# Antibody Fv variants against a YqcC-like domain-containing protein

The site on this YqcC-like domain-containing protein posed a mixed chemical problem. Its helices presented aromatic and aliphatic side chains beside charged ones, while its loops combined exposed hydrophobic residues with polar backbone groups. A binder had to cover the nonpolar surface without stranding the polar atoms next to it.

All structures and outcomes below came from computational prediction, and none was tested experimentally.

Target sequence: MVMDARTSEVAGFLLLIEHEMRTQGLWSDKVPTEHDLSSLEPFSVDRLDFEQWVQWIFLPKMKTIVERGQPLPSVSGIWHMAEHVFAQRRGNWKPLLKHFQDFDHLISPAS

Starting Fv: VH: QVQLQQSGPRLVRPSQTLSLTCAISGDSINKPQVAWSWIRQSPSRGLEWLGRTEVFGSVRNDYAVSVKSRITVNPDTSRNQFTLQLNSVTPEDTALYYCAREHTFDDVIAIWGQGTLVTVSS VL: QSALTQPASVSGSPGQSITISCTGTSSDGVDMDYVSWYQQHPDKAPKVLLYEATKRASGVSSRFSGSKSGNTASLTISGLQAEDQADYHCSSFTPDTPYVFGGGTKLTVL

Folding the sequences together gives this model.
């Protein structure tokens, strides 16, 4: 199995995203139900808040991909979604948005 | 509620181009984490993924190796639809054609059109 | 010659449990962690049941469950009902394509 050259950098951004979410108070111990975790809409927008999708769907799947050397997604769109979500919220979201932006550029450099 | 409505001719002669259209309602073609694809089904080959278009700002297309030289999938954002063009068809291209929406992060085809049976014969 | 192999048919009686296998064919690099299962009734489009081998799509009965071991994924239908009579397809990706499908399994409810 050939590992993607970006895998180490991706792992770094996943750690930065988790750490920033914890710092901003976006990380929760409350586990979503199986029903809420079974959405097939982008970002689980019909069942989860964006931060829940990041914590319970995105980060666990990406960590598995990295740990097993599996193919990376070709398009993410997470930065643009995060900009939309946080545009209406008070707070300094720039560090978190930067991590999402860097992740998306690494995944889809031809965007 | 997302719905995919297919249209296009049901009979195509050998060597001509097969063209089908998929109209999207209840969703936007310009959307992250989805791809808009064509899959066909025949008794001899079963289900066969043909290709897709991903539209989020820019366009990225992927095609199955078996048809890569003959296929084009085109998004039309102004009409909220996408098309299949398959050139130089033979009777082996006779199949039931589906359009679909893929969820690209979960690698699953969750929403399918109704299917269009296309016959390629003289 | 699909990279995924399914039995051509299986059968069971109402109330029983049945299992349909999907085996990655060697050399094609199929990833069994990402197997999806689709149900297809006659003259209908496929409908997703499971994805990522074990995850149930929204609205799918808990009678449908998935598992994987080694190079084989399995769909189990418990409490078999007449409306479960359909074709069942497995799918995953390879390095060359985002979707390869098994040949399909016809389930007959006796």
């Amino acid at each position: 199995m050939v590992m993607d050259a970006r895998t180490s950098e991706v792992a770094g951004f996943l750690l930065l995203i988790e750490h920033e979410m914890r710092t901003q108070g976006l990380w929760s111990d409350k586990v979503p139900t199986e029903h809420d975790l079974s959405s097939l809409e982008p970002f689980s927008v019909d069942r989860l808040d964006f931060e829940q999708w990041v914590q319970w769907i995105f980060l666990p799947k990406m960590k598995t991909i990295v740990e097993r050397g599996q193919p990376l997604p070709s398009v993410s769109g997470i930065w643009h979604m995060a900009e939309h979500v946080f545009a209406q919220r008070r707070g300094n979201w720039k560090p978190l948005l930067k991590h999402f932006q860097d992740f998306d550029h690494l995944i889809s450099p031809a965007s | 509620q997302v719905q995919l409505q297919q249209s296009g001719p049901r009979l195509v002669r050998p060597s001509q181009t097969l063209s089908l259209t998929c109209a999207i309602s209840g969703d936007s073609i310009n959307k992250p984490q989805v791809a808009w694809s064509w899959i066909r089904q025949s008794p001899s080959r079963g289900l066969e993924w043909l290709g897709r278009t991903e539209v989020f700002g820019s366009v990225r297309n992927d095609y199955a190796v078996s048809v890569k030289s003959r296929i084009t999938v085109n998004p039309d954002t102004s009409r909220n639809q996408f098309t299949l063009q398959l050139n130089s068809v033979t009777p082996e291209d006779t199949a039931l054609y589906y359009c679909a929406r893929e969820h690209t992060f979960d690698d699953v085809i969750a929403i399918w059109g109704q299917g269009t049976l296309v016959t390629v014969s003289s | 010659q699909s990279a995924l192999t399914q039995p051509a048919s299986v059968s069971g009686s109402p109330g029983q449990s049945i299992t349909i296998s999907c085996t990655g064919t060697s050399s094609d690099g199929v990833d069994m962690d990402y197997v999806s299962w689709y149900q297809q009734h006659p003259d209908k489009a496929p409908k997703v049941l499971l994805y990522e081998a074990t995850k149930r799509a929204s609205g799918v009965s808990s009678r449908f469950s998935g598992s994987k071991s080694g190079n084989t994924a399995s769909l189990t239908i418990s409490g078999l009902q007449a409306e479960d009579q359909a074709d069942y397809h497995c799918s995953s990706f390879t390095p060359d394509t985002p979707y390869v499908f098994g040949g399909g399994t016809k389930l007959t409810v006796l």

Binder residues are marked HC (heavy chain) or LC (light chain), and unmarked residues belong to the target. Numbering runs sequentially along each chain and follows no antibody scheme. Each step was applied to the working design, the best variant up to that point.

## The CDR3 loops and HC CDR1

Step 1 combined HC Arg101→Gly with LC Phe93→Leu, and the target was predicted to find this Fv a far looser partner. HC Arg101 had formed a salt bridge with Glu41, whereas LC Phe93 had made no consistent contact. The variant could not be placed reliably on the target, so its contacts were unknown. Losing the charge pair and adding a flexible glycine at the base of HC CDR3 was a plausible cause, although neither replacement was tested alone. The starting Fv remained the working design.

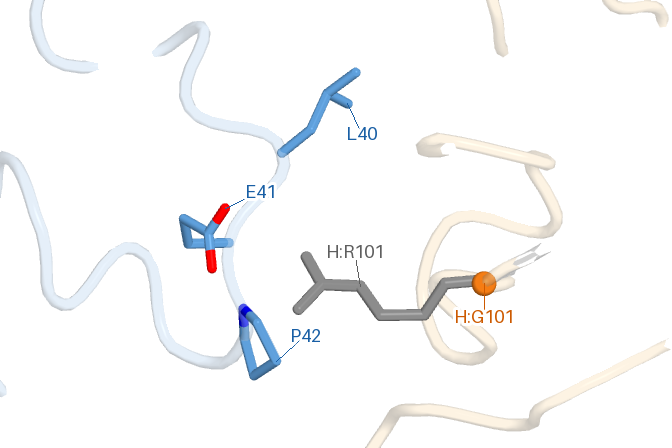
HC Arg101→Gly near Leu40, Glu41 and Pro42, with the old side chain in gray, the new residue in orange and target residues in blue. In every panel, a dashed line is a polar contact in that particular model; the text counts only contacts that most of the models share.

In step 2, swapping HC Lys31→Thr into the working design boosted predicted binding, and the replacement was kept. Both side chains lay against Pro42, so the contacts did not explain the gain. The short, branched threonine may have covered the proline at a lower cost in flexibility than lysine.

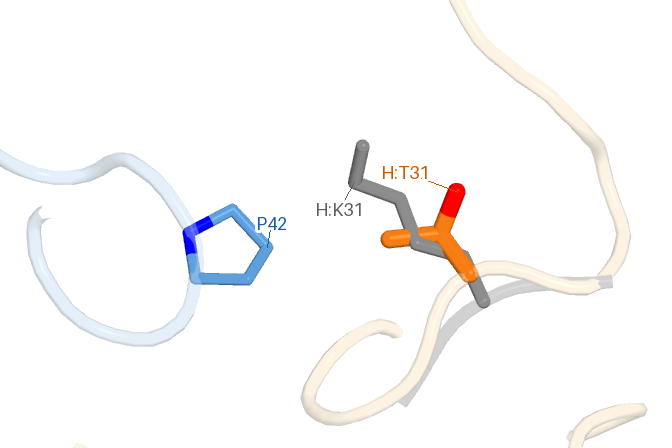
HC Lys31→Thr beside target Pro42.

## HC CDR3 and the LC framework

Bearing HC Phe105→Met in step 3, the binder was predicted to bind far less strongly. The phenyl ring had nestled among Trp53, Phe58, Lys61 and Met62 on the target's helical surface. Methionine kept Phe58, Lys61 and the hydrogen bond from its own backbone to Lys61, and it reached Pro73, but it lost Trp53 and Met62. A thin, flexible chain probably filled this hollow less well than a flat ring. New contacts elsewhere, including HC Phe56 with Val75, did not compensate, and the variant was dropped.

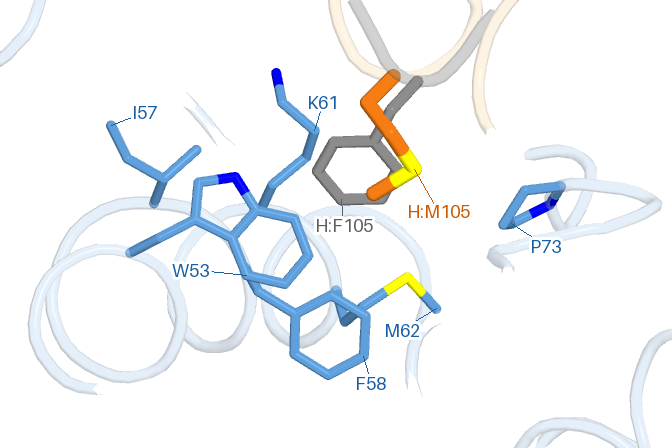
HC Phe105→Met among target Trp53, Ile57, Phe58, Lys61, Met62 and Pro73.

Next to the working design, the HC His103→Asn variant of step 4 bound better in the prediction and was carried forward. Histidine had rested against Leu40 and Glu41 and hydrogen-bonded to the Glu41 backbone. Asparagine gave up that packing and bonded to the Leu40 backbone instead. A compact amide may have matched the loop's exposed peptide groups better than the bulkier imidazole.

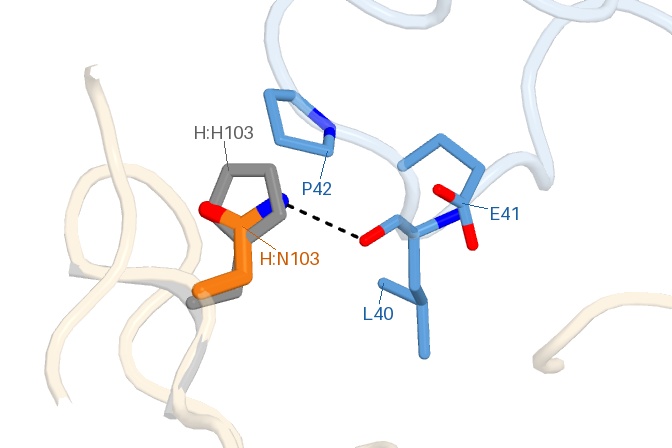
HC His103→Asn alongside target Leu40, Glu41 and Pro42.

With HC Asp106→Ser introduced in step 5, the target was expected to find the Fv an essentially unchanged partner. Aspartate had leaned on Leu40, while serine only grazed Leu40 and Lys61. The neighbouring HC Asp107 also lost its salt bridge with Lys61, suggesting that neither interaction contributed much on balance. The working design kept its aspartate.

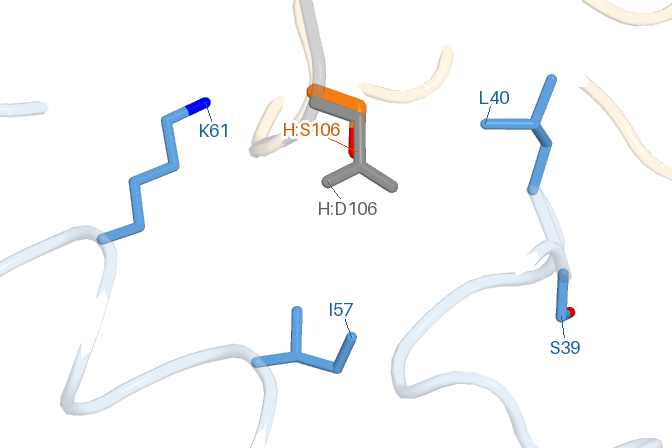
HC Asp106→Ser with target Ser39, Leu40, Ile57 and Lys61.

Swapped in at step 6, HC Phe105→Trp severely impaired predicted binding and was not retained. The indole preserved most of the phenyl ring's contacts and the backbone hydrogen bond, but exchanged Ile57 for Pro73. Around Lys61, the HC Asp107 salt bridge and the packing by LC Glu52 both disappeared. The larger ring may have crowded the hollow and disturbed its rim. Together with methionine, it suggested that shape mattered here beyond hydrophobicity alone.

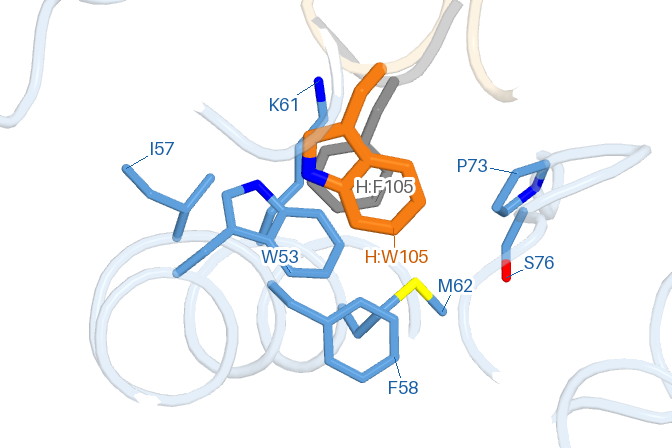
HC Phe105→Trp among target Trp53, Ile57, Phe58, Lys61, Met62 and Pro73.

Carrying both HC Asp106→Ser and the framework replacement LC Tyr51→Asn in step 7, the binder had about the same predicted strength. Both original residues had lain against Leu40. The serine now only brushed Lys61, and the asparagine scarcely reached Leu40. HC Val108 also left Leu40, but LC Val48 and LC Ala57 came into contact with it, perhaps supplying equivalent nonpolar cover. Neither replacement was adopted.

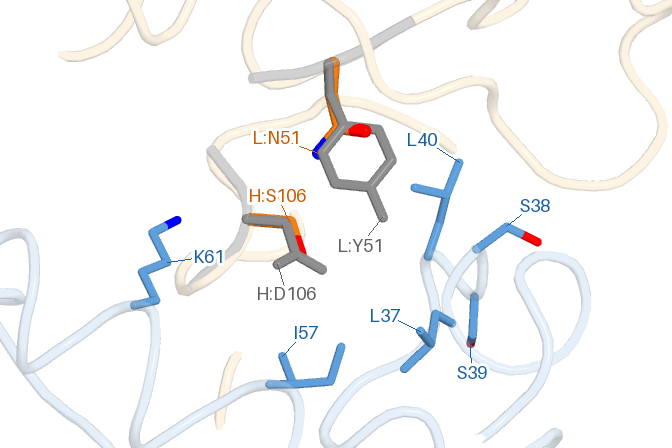
LC Tyr51→Asn and HC Asp106→Ser with target Leu37 through Leu40, Ile57 and Lys61.

## The CDR1 loops, HC CDR2 and LC CDR3

Step 8 paired HC Val34→Phe with LC Tyr34→Asn, and this variant was modelled as binding far worse than the working design. Phenylalanine still met Pro42, as valine had. LC Tyr34 had supplied both packing and a hydrogen bond to Gln70, whereas the shorter asparagine only skimmed Gln70 and Lys61. The HC Arg101 salt bridge was lost too, as were the contacts of HC Phe105 with Met62 and HC Val108 with Leu40. Added bulk in one chain or lost reach in the other could have unsettled HC CDR3, and both replacements were set aside.

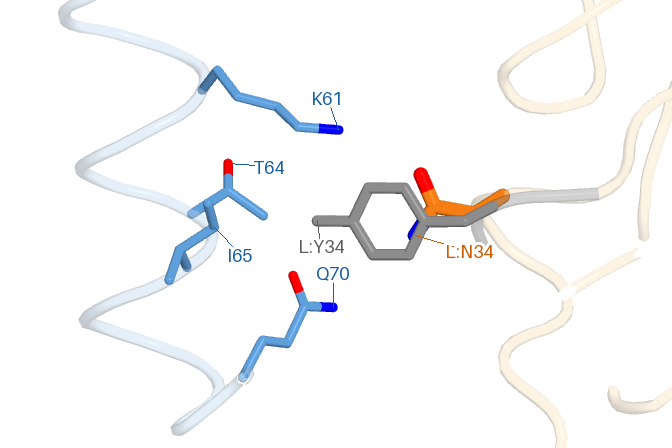
LC Tyr34→Asn near target Lys61, Thr64, Ile65 and Gln70.

With HC Phe56→Tyr built into CDR2 in step 9, the target was predicted to find the Fv a looser partner, so phenylalanine stayed. Either ring contacted Gly77 and His80, leaving the difference unexplained by contacts. Possibly the added hydroxyl shed water without finding a hydrogen-bonding partner.

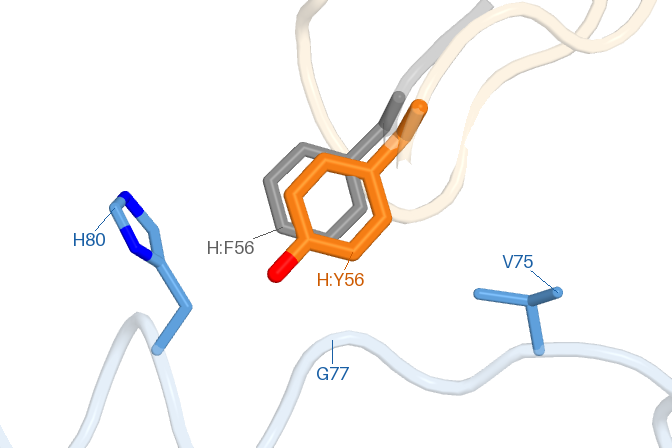
HC Phe56→Tyr beside target Val75, Gly77 and His80.

Introduced together in step 10, HC Pro32→Asn and LC Asp31→Asn boosted computed binding, and both entered the working design. HC Asn32 kept the proline's contact with Phe43, reached Gly77 and hydrogen-bonded to its backbone, while HC Phe56 withdrew from that glycine. LC residue 31 stayed peripheral, grazing Gln70 before and both Gln70 and Pro71 afterwards. The new hydrogen bond was the most visible explanation, but removing the LC charge could also have helped.

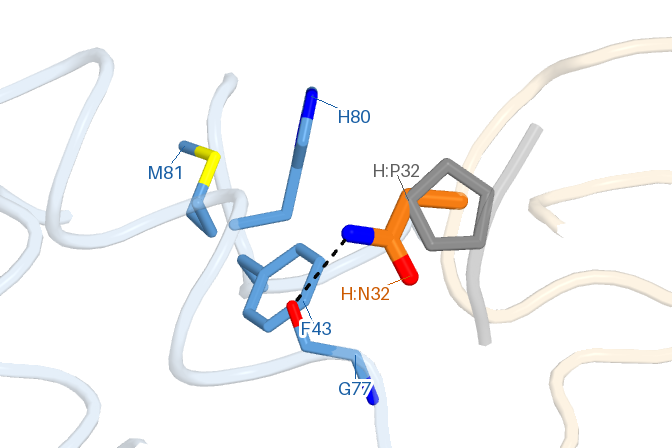
HC Pro32→Asn with target Phe43, Gly77, His80 and Met81.

Bearing HC Asn32→Asp and LC Phe93→Leu in step 11, the binder was expected to bind less strongly, and neither replacement was kept. Aspartate held on to Phe43 but lost Gly77 and the hydrogen bond, perhaps because a carboxylate cannot donate one as an amide can. Leucine lost the contact that LC Phe93 had by then made with Pro71. Either loss could have mattered, and the contacts gained by HC Gln33 with Trp53 and HC Phe56 with Gly77 did not offset them.

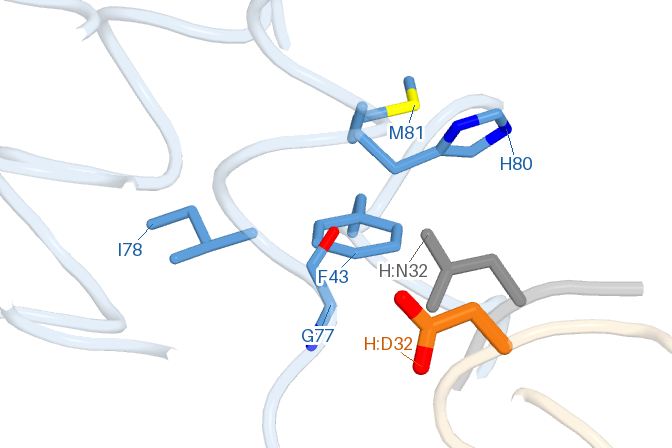
HC Asn32→Asp with target Phe43, Gly77, Ile78, His80 and Met81.

## Positions facing the target's loops

Compared with the working design, the step 12 variant with HC Arg101→Leu and LC Ala57→Asp was predicted to bind far worse. Leucine could not form the salt bridge to Glu41 and found no stable contact of its own. In LC CDR2, alanine had lightly touched Ser38 and Leu40, whereas aspartate pressed against Leu40, placing a charge beside a hydrophobic side chain. The backbone hydrogen bond between LC Ser58 and Ser38 vanished, along with HC contacts to Leu40 and Pro42. Either replacement could have been responsible, and both were dropped.

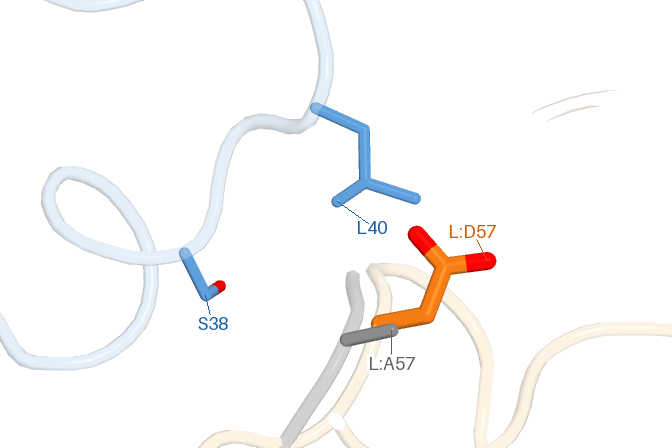
LC Ala57→Asp beside target Ser38 and Leu40.

Given HC Phe56→Leu in step 13, the target was predicted to find the Fv much the same partner, and the working design stood. The ring's contact with His80 gave way to glancing contacts with Val75, Ser76 and Gly77. HC Glu54 gained Val75, while HC Thr31 lost Pro42. An aromatic ring thus seemed dispensable here, although the tyrosine result suggested a preference for nonpolar side chains.

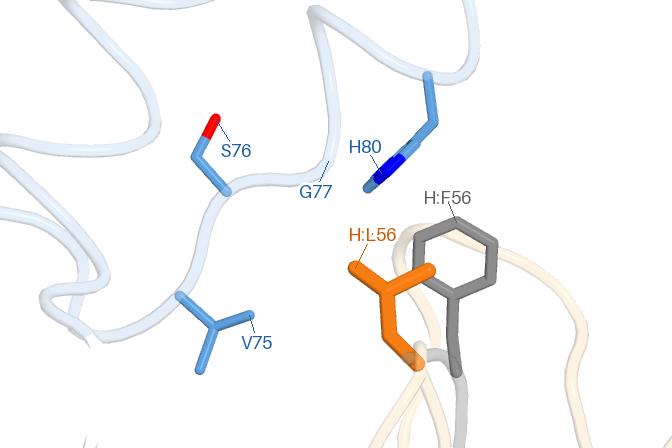
HC Phe56→Leu near target Val75, Ser76, Gly77 and His80.

Swapped into CDR1 in step 14, HC Gln33→Asp greatly impaired modelled binding and was rejected. Glutamine had covered Pro42 and Phe43 and hydrogen-bonded to the Phe43 backbone. Aspartate still touched Phe43, but lost Pro42 and bonded to the Gly77 backbone instead. HC Phe105 shifted from Ile57 to Pro73, and HC Thr31 and HC Val108 lost their contacts. The shorter, charged side chain probably suited this hydrophobic patch poorly and altered how the Fv sat.

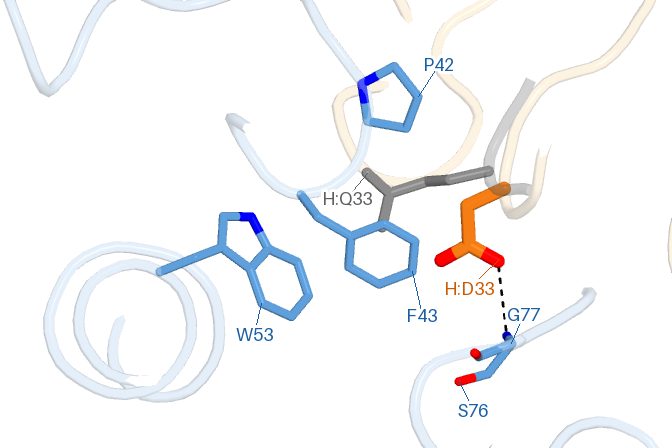
HC Gln33→Asp among target Pro42, Phe43, Trp53, Ser76 and Gly77.

## The interface as a whole

The best design was that of step 10, carrying HC Lys31→Thr, HC Pro32→Asn, HC His103→Asn and LC Asp31→Asn. Its predicted binding was far better than that of the starting Fv, and its interface was modelled with confidence.

Final Fv: VH: QVQLQQSGPRLVRPSQTLSLTCAISGDSINTNQVAWSWIRQSPSRGLEWLGRTEVFGSVRNDYAVSVKSRITVNPDTSRNQFTLQLNSVTPEDTALYYCARENTFDDVIAIWGQGTLVTVSS VL: QSALTQPASVSGSPGQSITISCTGTSSDGVNMDYVSWYQQHPDKAPKVLLYEATKRASGVSSRFSGSKSGNTASLTISGLQAEDQADYHCSSFTPDTPYVFGGGTKLTVL

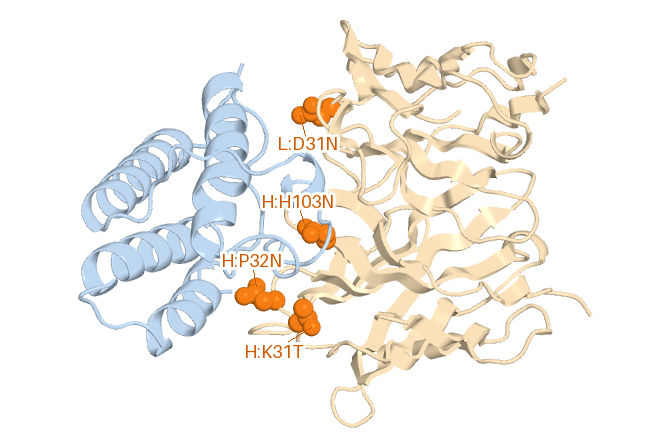
The final complex, with the target in pale blue, the binder in pale orange and the side chains that differ from the start as orange spheres.

At the centre of the site, the predictions favored phenylalanine at HC 105, fitted among Trp53, Ile57, Phe58, Lys61 and Met62. They also favored neutral amides facing exposed target backbone: HC Gln33 at Phe43, HC Asn103 at Leu40 and Glu41, and probably HC Asn32 at Gly77. Threonine was preferred to lysine at HC 31. The HC Arg101 salt bridge to Glu41 and the LC Tyr34 contact with Gln70 looked worth preserving, although the evidence came only from paired replacements.

HC 106 and LC 51 appeared to tolerate smaller polar residues while other side chains covered Leu40, and HC 56 accepted leucine. The predictions argued against methionine or tryptophan at HC 105, tyrosine at HC 56 and aspartate at HC 33. Less certainly, they also disfavored aspartate at HC 32 and LC 57, where it likewise lay against hydrophobic target residues.